Substitutions in a minibinder against an NlpC/P60 domain-containing protein

The target was an NlpC/P60 domain-containing protein from Chitinophagaceae.

Target sequence: MKRLSFLSYGFGFFLLMLASCSGSRKTTNQYETIVVKPADPAPNARAETKLMAKYAAWLKVSPDSLSNVVLYAFIDKWLKTPYKYGGIDEKGIDCSGFIQRLLNDVYNIQVPRTSAQQFFTKNVEAFHDKTYFSEGDLVFFCTVPGNPISHVGMYLKNRYFINASTSSGVSLANLDDPYWKKRFVAAGRVRIVNKPAATNKNQHQTKSARQ

Starting binder sequence: MSKEKLEKAKKIARDFGSEIIVKDGKYRILLKIPEDDTEEEFDKVEKKSMKKFKYMTPEQVNLILEVLKEDA

Backbone model:
């Protein structure tokens, strides 16, 4: 009933596709229910399924455990972008510039330019407990001696995080890699600060107050 | 961790607009948030904090990071 019900939709759909369908892809067509197998999934749904399966395989998790399609689409678009100190765009981007772009484009959260400032920003609750990670948490490292917070990435799942590194550009990395494990200094839970519960309770009567 | 070290870290955090709090037996650091809910007030607090941040030394940052590693 639970996850199997959803997988049954997917599985049953997959089996019907495998059972041969030449599919009346034109199910907006007039004959869909009379003649044919169930329609193929919408193009966006199929592309999203492929995207999430790719990242689930790379993160070594079940596809069912990933749900933030916008995040993984953003990551996929930026993957392999070369590192550039001070960089802010697709021609080259640095670690905190990448996180700044990601938080803006995926989460609509604006953060400061440098990794140290990002650690101390209003949207980030800093912590150290490595068993506490959730998708979207920032992970901070010391990669430059004398600069205690000098690199930043975003945690995904199964100890993997996404970052822009000098050696690999925008790429997946793992917290258990000896290089990153040695350099880890803290994490930060990203949160939206401007929507407290009291404001949400006023939502029913705030039709004009929100203007 | 000594009481003196913790109080020094708390003062450093407050000097740039953050607070050290306890959550689930662990220390956390979080920018001090105004009790009103306007985004403009949140932005003002952050602007003030970021102006002060340039004066924070590596030693002050390291003290903050050491506190985060401790159980409360």
């Amino acid at each position: 009933m639970k996850r199997l019900s959803f997988l049954s939709y997917g599985f049953g759909f997959f089996l019907l596709m495998l059972a041969s369908c030449s599919g009346s892809r034109k199910t907006t067509n007039q004959y869909e229910t009379i003649v044919v197998k169930p329609a193929d999934p919408a193009p966006n749904a199929r592309a999203e399924t492929k995207l999430m399966a790719k990242y689930a395989a790379w993160l070594k998790v079940s596809p069912d455990s990933l749900s933030n399609v916008v995040l993984y689409a953003f990551i996929d678009k930026w993957l392999k972008t070369p590192y550039k100190y001070g960089g802010i765009d697709e021609k080259g981007i640095d670690c905190s510039g990448f996180i700044q772009r990601l938080l803006n484009d995926v989460y609509n959260i604006q953060v400061p330019r440098t990794s140290a400032q990002q650690f101390f920003t209003k949207n980030v609750e800093a912590f150290h407990d490595k068993t506490y990670f959730s998708e979207g948490d920032l992970v901070f490292f010391c990669t430059v001696p004398g600069n205690p917070i000098s690199h930043v990435g975003m945690y995904l799942k199964n100890r993997y995080f996404i970052n822009a590194s000098t050696s690999s550009g925008v790429s997946l990395a793992n917290l258990d890699d000896p290089y990153w494990k040695k350099r880890f200094v803290a994490a930060g839970r990203v949160r939206i600060v401007n929507k407290p519960a009291a404001t949400n309770k006023n939502q029913h009567q705030t039709k004009s107050a929100r203007q | 961790m000594s009481k003196e070290k913790l109080e020094k870290a708390k003062k450093i955090a407050r000097d740039f607009g953050s607070e050290i709090i306890v959550k689930d037996g662990k220390y956390r650091i979080l920018l001090k948030i105004p009790e009103d809910d306007t985004e403009e007030e949140f932005d003002k607090v952050e602007k003030k904090s970021m102006k002060k941040f340039k004066y924070m030394t590596p030693e002050q940052v390291n003290l903050i990071l050491e506190v985060l590693k401790e159980d409360a």

All structures and effects on binding were computed by a prediction model, so they are plausible estimates rather than measurements.

The first candidate changed binder Pro34 to Glu and Val45 to Ala, and predicted affinity increased. Neither loop position 34 nor position 45 in helix 2 consistently touched the target before or after. The binder shifted, but the contacts did not explain the gain. This candidate became the incumbent, the best design so far and the basis for further substitutions.

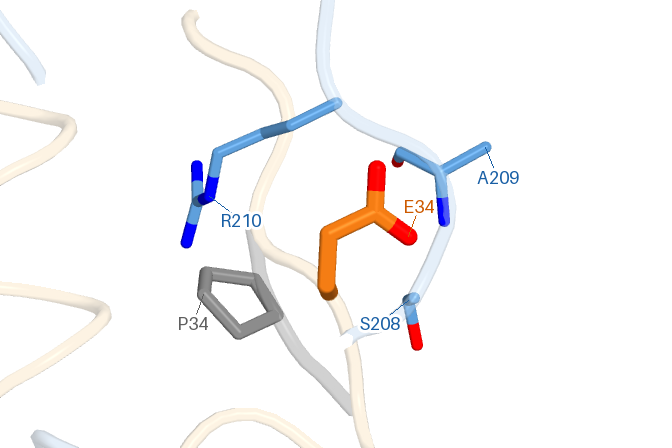
Pro34 to Glu, with the old binder superposed on the new pose, the old side chain gray, the new one orange, and target Ser208, Ala209 and Arg210 blue. Each close-up shows one of several predicted models, with close polar atoms joined by dashes; the discussion ignores those that don't recur across predictions.

Changing Phe42 to Asp in helix 2 lowered computed binding. The ring had rested against target Lys122 and Val193, whereas aspartate found no stable partner and the binder moved. This site probably favored a nonpolar side chain.

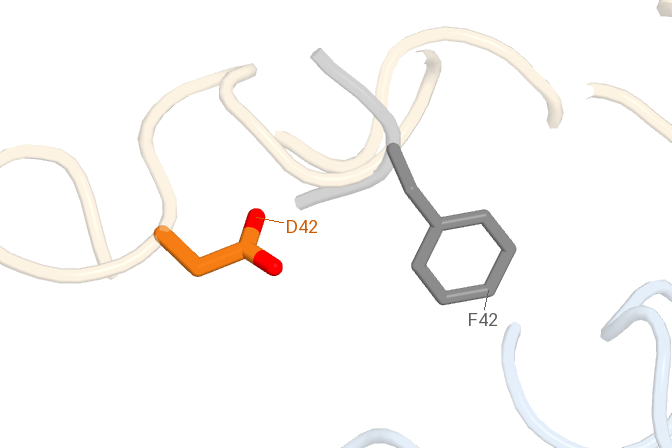
Phe42 to Asp, with the binders superposed and no target residue near enough to draw.

Ala45 to Trp left predicted affinity essentially unchanged. Even this bulky residue made no lasting target contact, suggesting that the position lay outside the interface.

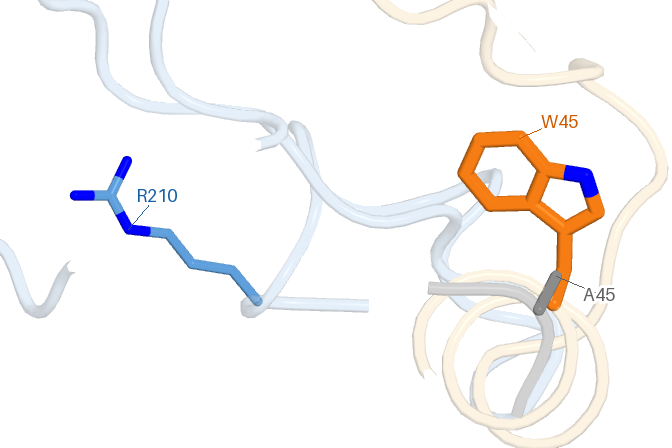
Ala45 to Trp, with target Arg210.

With Leu68 to Ile in helix 3, computed binding stayed about level. Leucine had touched target Phe119, Ala126 and Phe127; its isomer met Phe127 and His128, apparently a comparable packing arrangement.

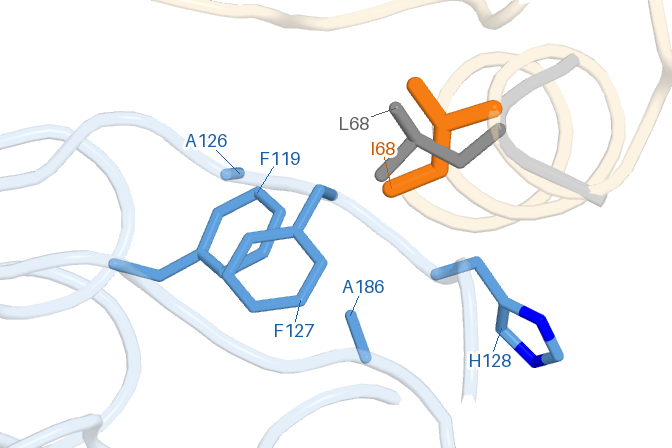
Leu68 to Ile, with target Phe119, Ala126, Phe127 and His128.

Phe53 to Leu in helix 2 was expected to enhance affinity greatly. Leucine kept contact with target Gln117 and Phe120 but gave up Ala116. Elsewhere, the backbones of binder Glu34 and Glu35 gained hydrogen bonds to target Lys195, and that of binder Glu39 to target Pro196. The smaller side chain may have let the binder settle more favorably. This candidate became the incumbent.

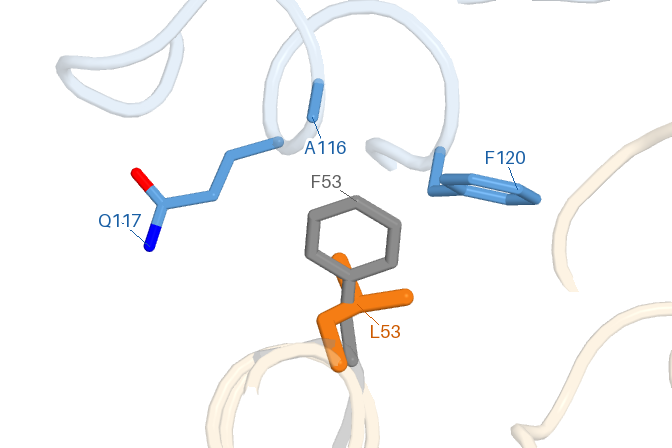
Phe53 to Leu, with target Ala116, Gln117 and Phe120.

Combining Ile21 to Gln in strand 1 with Glu46 to Tyr in helix 2 sharply decreased predicted affinity. Ile21 had only grazed the target. Tyrosine preserved the hydrogen bond to target Thr121 but not that to the Lys122 backbone, and binder Asp43 lost its salt bridge to the same lysine. The ring may have displaced the helix, although neither substitution was tested alone.

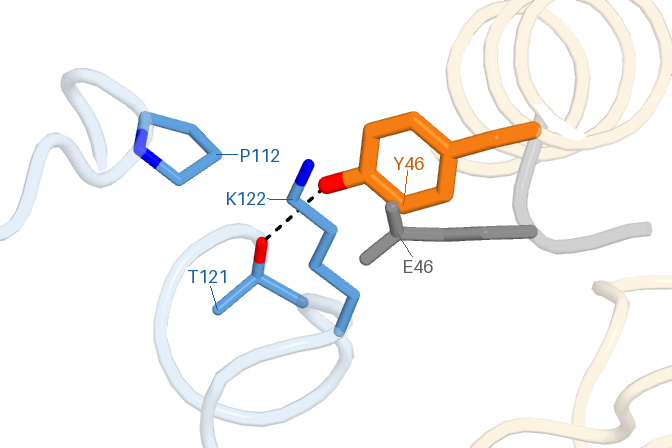
Glu46 to Tyr, with target Pro112, Thr121 and Lys122.

After the loop substitutions Asp36 to Thr and Met56 to Val, computed binding went down. Position 36 lost contact with target Lys207, and valine, shorter than methionine, no longer reached target Phe120. The backbone hydrogen bonds from binder Glu35 and Glu39 also disappeared. Either substitution could have been responsible.

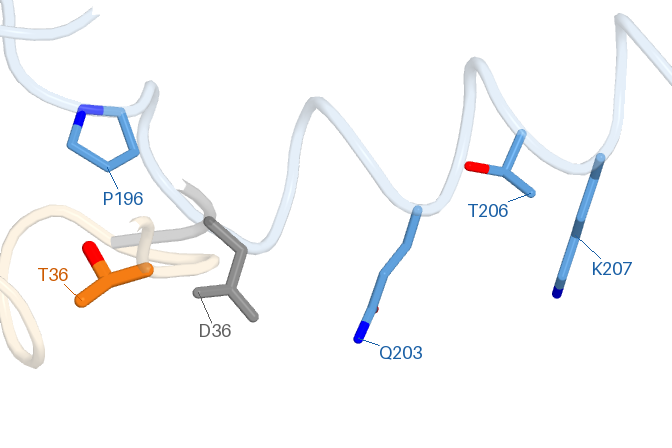
Asp36 to Thr, with target Pro196 and Lys207.

Asp37 to Tyr, in the loop after strand 2, was expected to reduce affinity. Aspartate had formed salt bridges with target Lys207 and Arg210 and a backbone hydrogen bond to Lys195. Neutral tyrosine kept none of these, and binder residues 33 to 35 also released target Lys195. Negative charge plausibly helped hold the loop against this basic stretch.

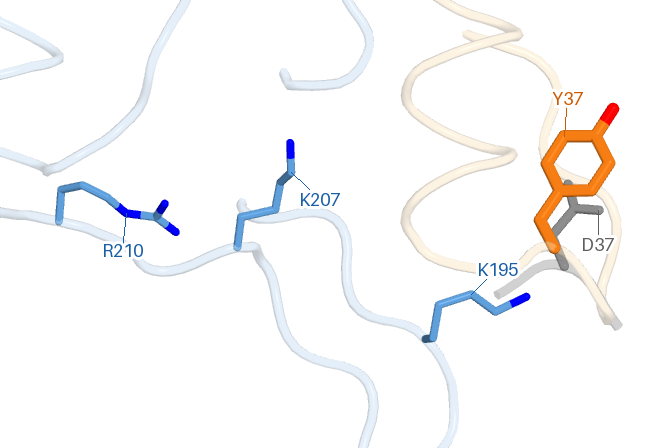
Asp37 to Tyr, with target Lys195, Lys207 and Arg210.

The next candidate carried Lys26 to Tyr, Asp36 to Gln and Asp37 to Glu, and its predicted affinity decreased. The tyrosine, in strand 2, met target Lys130, but the loop lost its contacts with target Lys195, Lys207 and Arg210. Retaining the charge at position 37 was therefore insufficient in this combination.

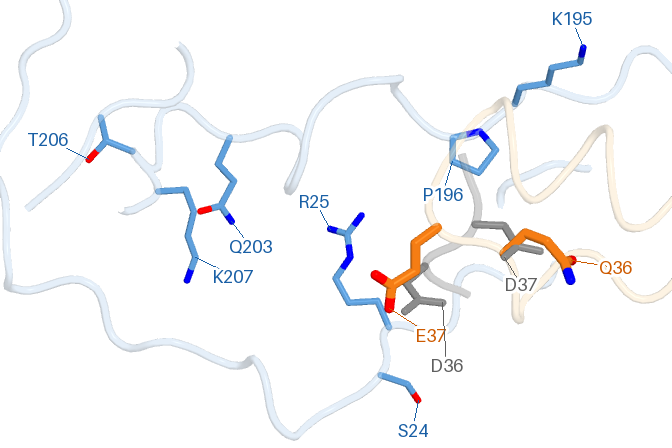
Asp36 to Gln and Asp37 to Glu, with target Lys195, Pro196 and Lys207.

Together, Arg28 to Leu, Asp36 to Leu and Thr38 to Asn drove computed binding far down. In strand 2, Leu28 still lay against target Glu125 and Phe127 but could not replace arginine's salt bridge to Glu125, and binder Lys23 lost its own bridge there. The altered loop positions left target Lys207, Ala197 and Ala198, so both regions may have contributed.

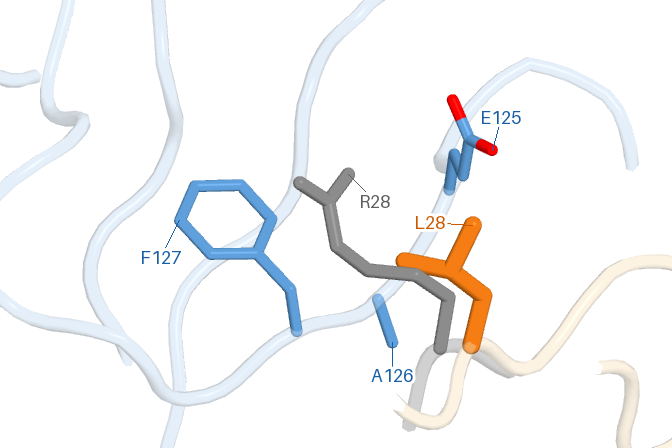
Arg28 to Leu, with target Glu125, Ala126 and Phe127.

Pairing Ile29 to Lys with Asp37 to Gly caused a large decrease in predicted affinity. Lysine maintained the backbone pairing of strand 2 with target Ala126 and added contacts with target Phe119 and Val124. Glycine forfeited aspartate's salt bridges, and the loop detached from target Lys195. Lost charge and added flexibility may have outweighed the new contacts.

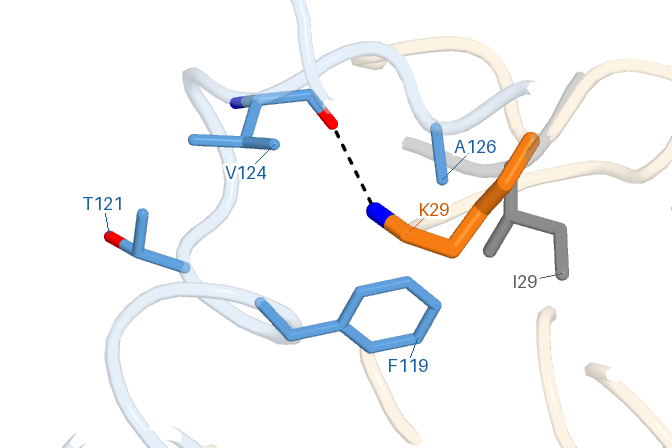
Ile29 to Lys, with target Phe119, Val124 and Ala126.

Glu19 to Asp, Leu31 to Tyr and Ile33 to Leu were jointly expected to reduce affinity severely. Position 19 in strand 1 remained unengaged, and position 31 in strand 2 still touched target Lys122. However, the binder shifted, loop position 33 left target Lys195, and backbone hydrogen bonds to target Lys195 and Pro196 vanished. The individual effects could not be separated.

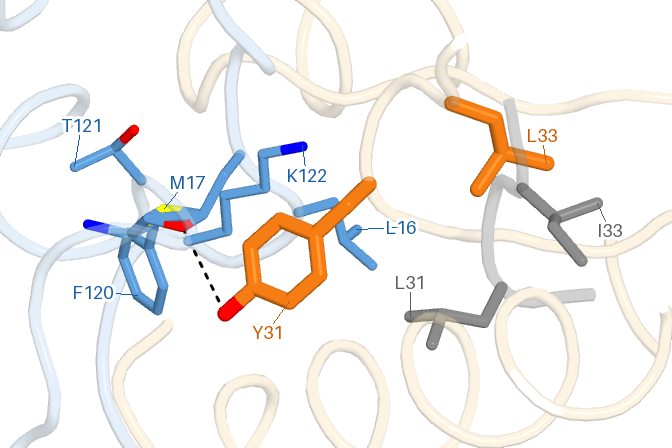
Leu31 to Tyr and Ile33 to Leu, with the binders superposed beside target Phe120, Thr121 and Lys122.

With Leu30 to Phe in strand 2 and Glu34 to Leu, computed binding fell. Phenylalanine stayed against target Glu125 and also reached target Tyr31. Position 34 traded its hydrogen bond to target Lys195 and salt bridge to Arg210 for contact with target Arg25. The new interactions near the target's N-terminus apparently did not compensate.

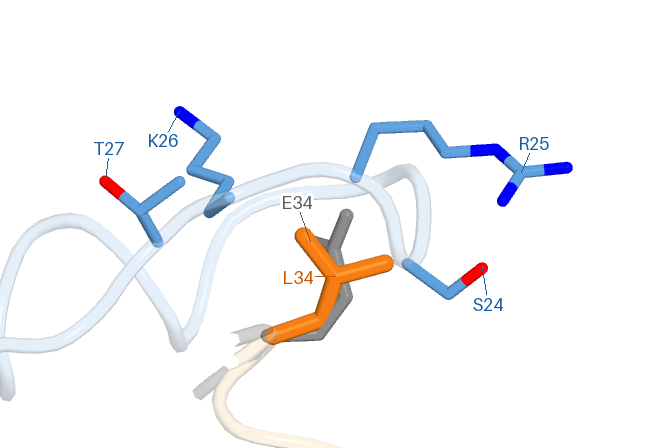
Glu34 to Leu, with the binders superposed beside target Ser24, Arg25, Lys26 and Thr27.

A candidate bearing Lys23 to Glu, Ile29 to Lys and Leu30 to Ala had lower predicted affinity. In strand 1, Glu23 replaced a salt bridge to target Glu125 with a presumably repulsive pairing, while Ala30 only brushed that residue. Binder Lys29 again added contacts, but the loop lost its hold on target Lys195.

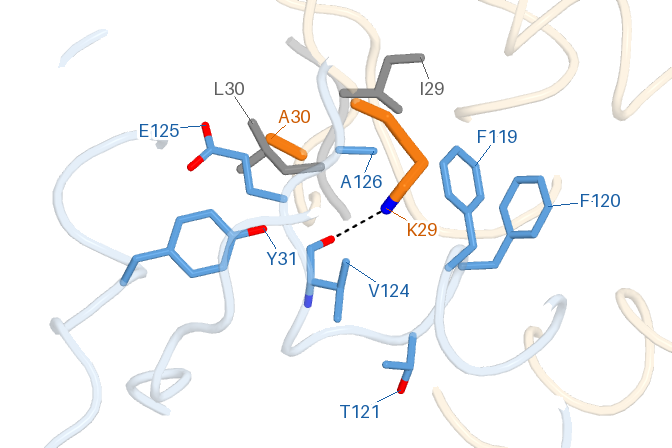
Ile29 to Lys and Leu30 to Ala, with target Phe119, Val124, Glu125 and Ala126.

When Leu30 to Arg, Asp43 to Asn and Ile64 to Leu were combined, computed binding went up. Arginine added a salt bridge to target Glu125, despite lying near the like-charged target Arg191. In helix 2, Asn43 met target Lys122 through a hydrogen bond instead of a salt bridge, and in helix 3, Leu64 kept contact with target Phe120. Binder Asp37 lost its hydrogen bond to target Lys195. The new charge pair was a plausible but unisolated cause of the gain. This candidate became the incumbent.

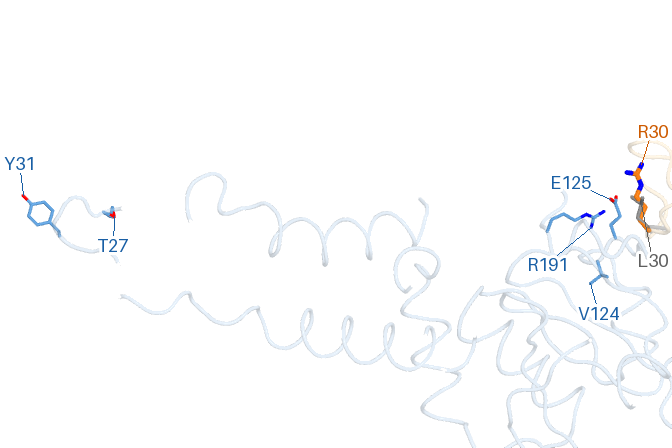
Leu30 to Arg, with target Glu125 and Arg191.

Glu41 to Asp in helix 2 made little difference to predicted affinity. Glutamate had no persistent partner, and the shorter acid only skimmed target Arg210, consistent with a peripheral position.

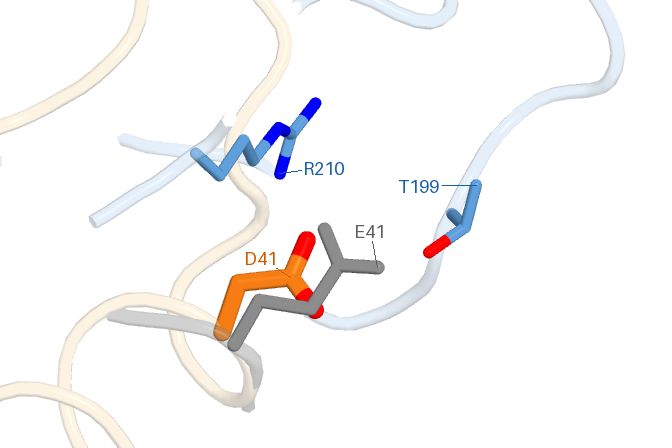
Glu41 to Asp, with the binders superposed beside target Thr199 and Arg210.

Following Phe42 to Ile and Asn43 to Ala, computed binding held roughly steady. Isoleucine still touched target Lys122 but not Val193 or Lys195, alanine lost the hydrogen bond to Lys122, and some nearby backbone bonds lapsed. A new salt bridge from binder Glu46 to that lysine may have offset these losses.

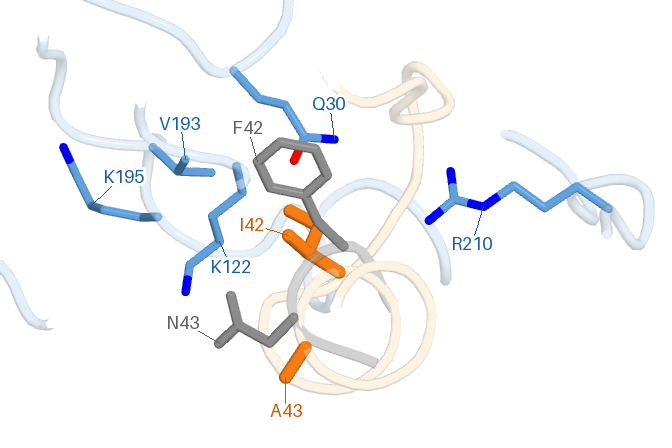
Phe42 to Ile and Asn43 to Ala, with target Lys122, Val193 and Lys195.

Lys69 to Met in helix 3 was expected to leave affinity much the same. Both long side chains leaned on target His128, suggesting that this contact did not need a charge.

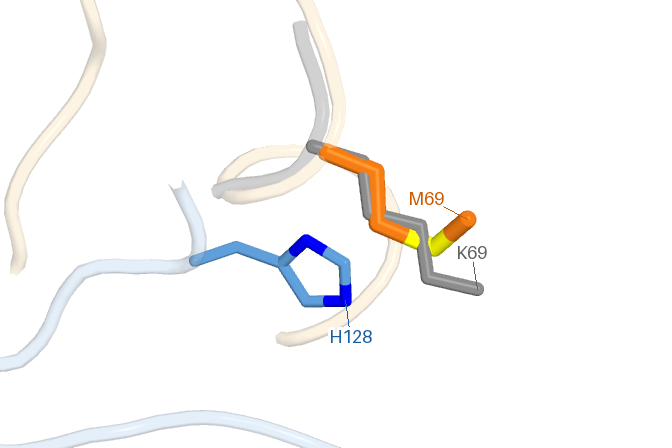
Lys69 to Met, with target His128.

The best design overall carried Leu30 to Arg, Pro34 to Glu, Asp43 to Asn, Val45 to Ala, Phe53 to Leu and Ile64 to Leu. Its predicted affinity was far above the starting binder's, and its interface was modelled with confidence.

Final binder sequence: MSKEKLEKAKKIARDFGSEIIVKDGKYRIRLKIEEDDTEEEFNKAEKKSMKKLKYMTPEQVNLLLEVLKEDA

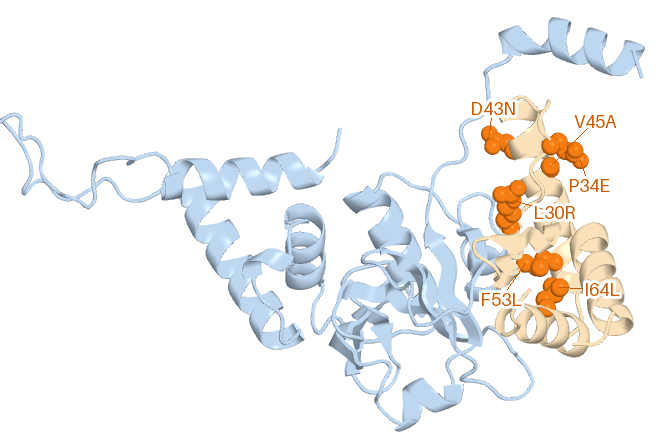
The final complex, with the target pale blue, the binder pale orange and side chains differing from the start as orange spheres.

Overall, the predictions favored nonpolar binder residues at positions 50, 53, 56, 58, 61, 64, 65 and 68, covering the surface around target Phe119, Phe120, Pro148 and Ile149. Leucine rather than phenylalanine at 53 was the clearest single gain. Favored designs also paired the backbone of binder residue 29 with target Ala126, and the best surrounded target Glu125 with basic residues at 23, 28 and 30. Near target Lys122, they kept a hydrophobic residue at 42 and glutamate at 46.

The predictions disfavored aspartate at binder position 42 and, in combination with other changes, an acid at 23 or loss of the arginine at 28. Every candidate that replaced a loop acid at 34, 36 or 37 had lower computed binding and lost backbone bonds to target Lys195, although only position 37 was tested alone. Binder positions 41, 45, 68 and 69 tolerated the substitutions tried.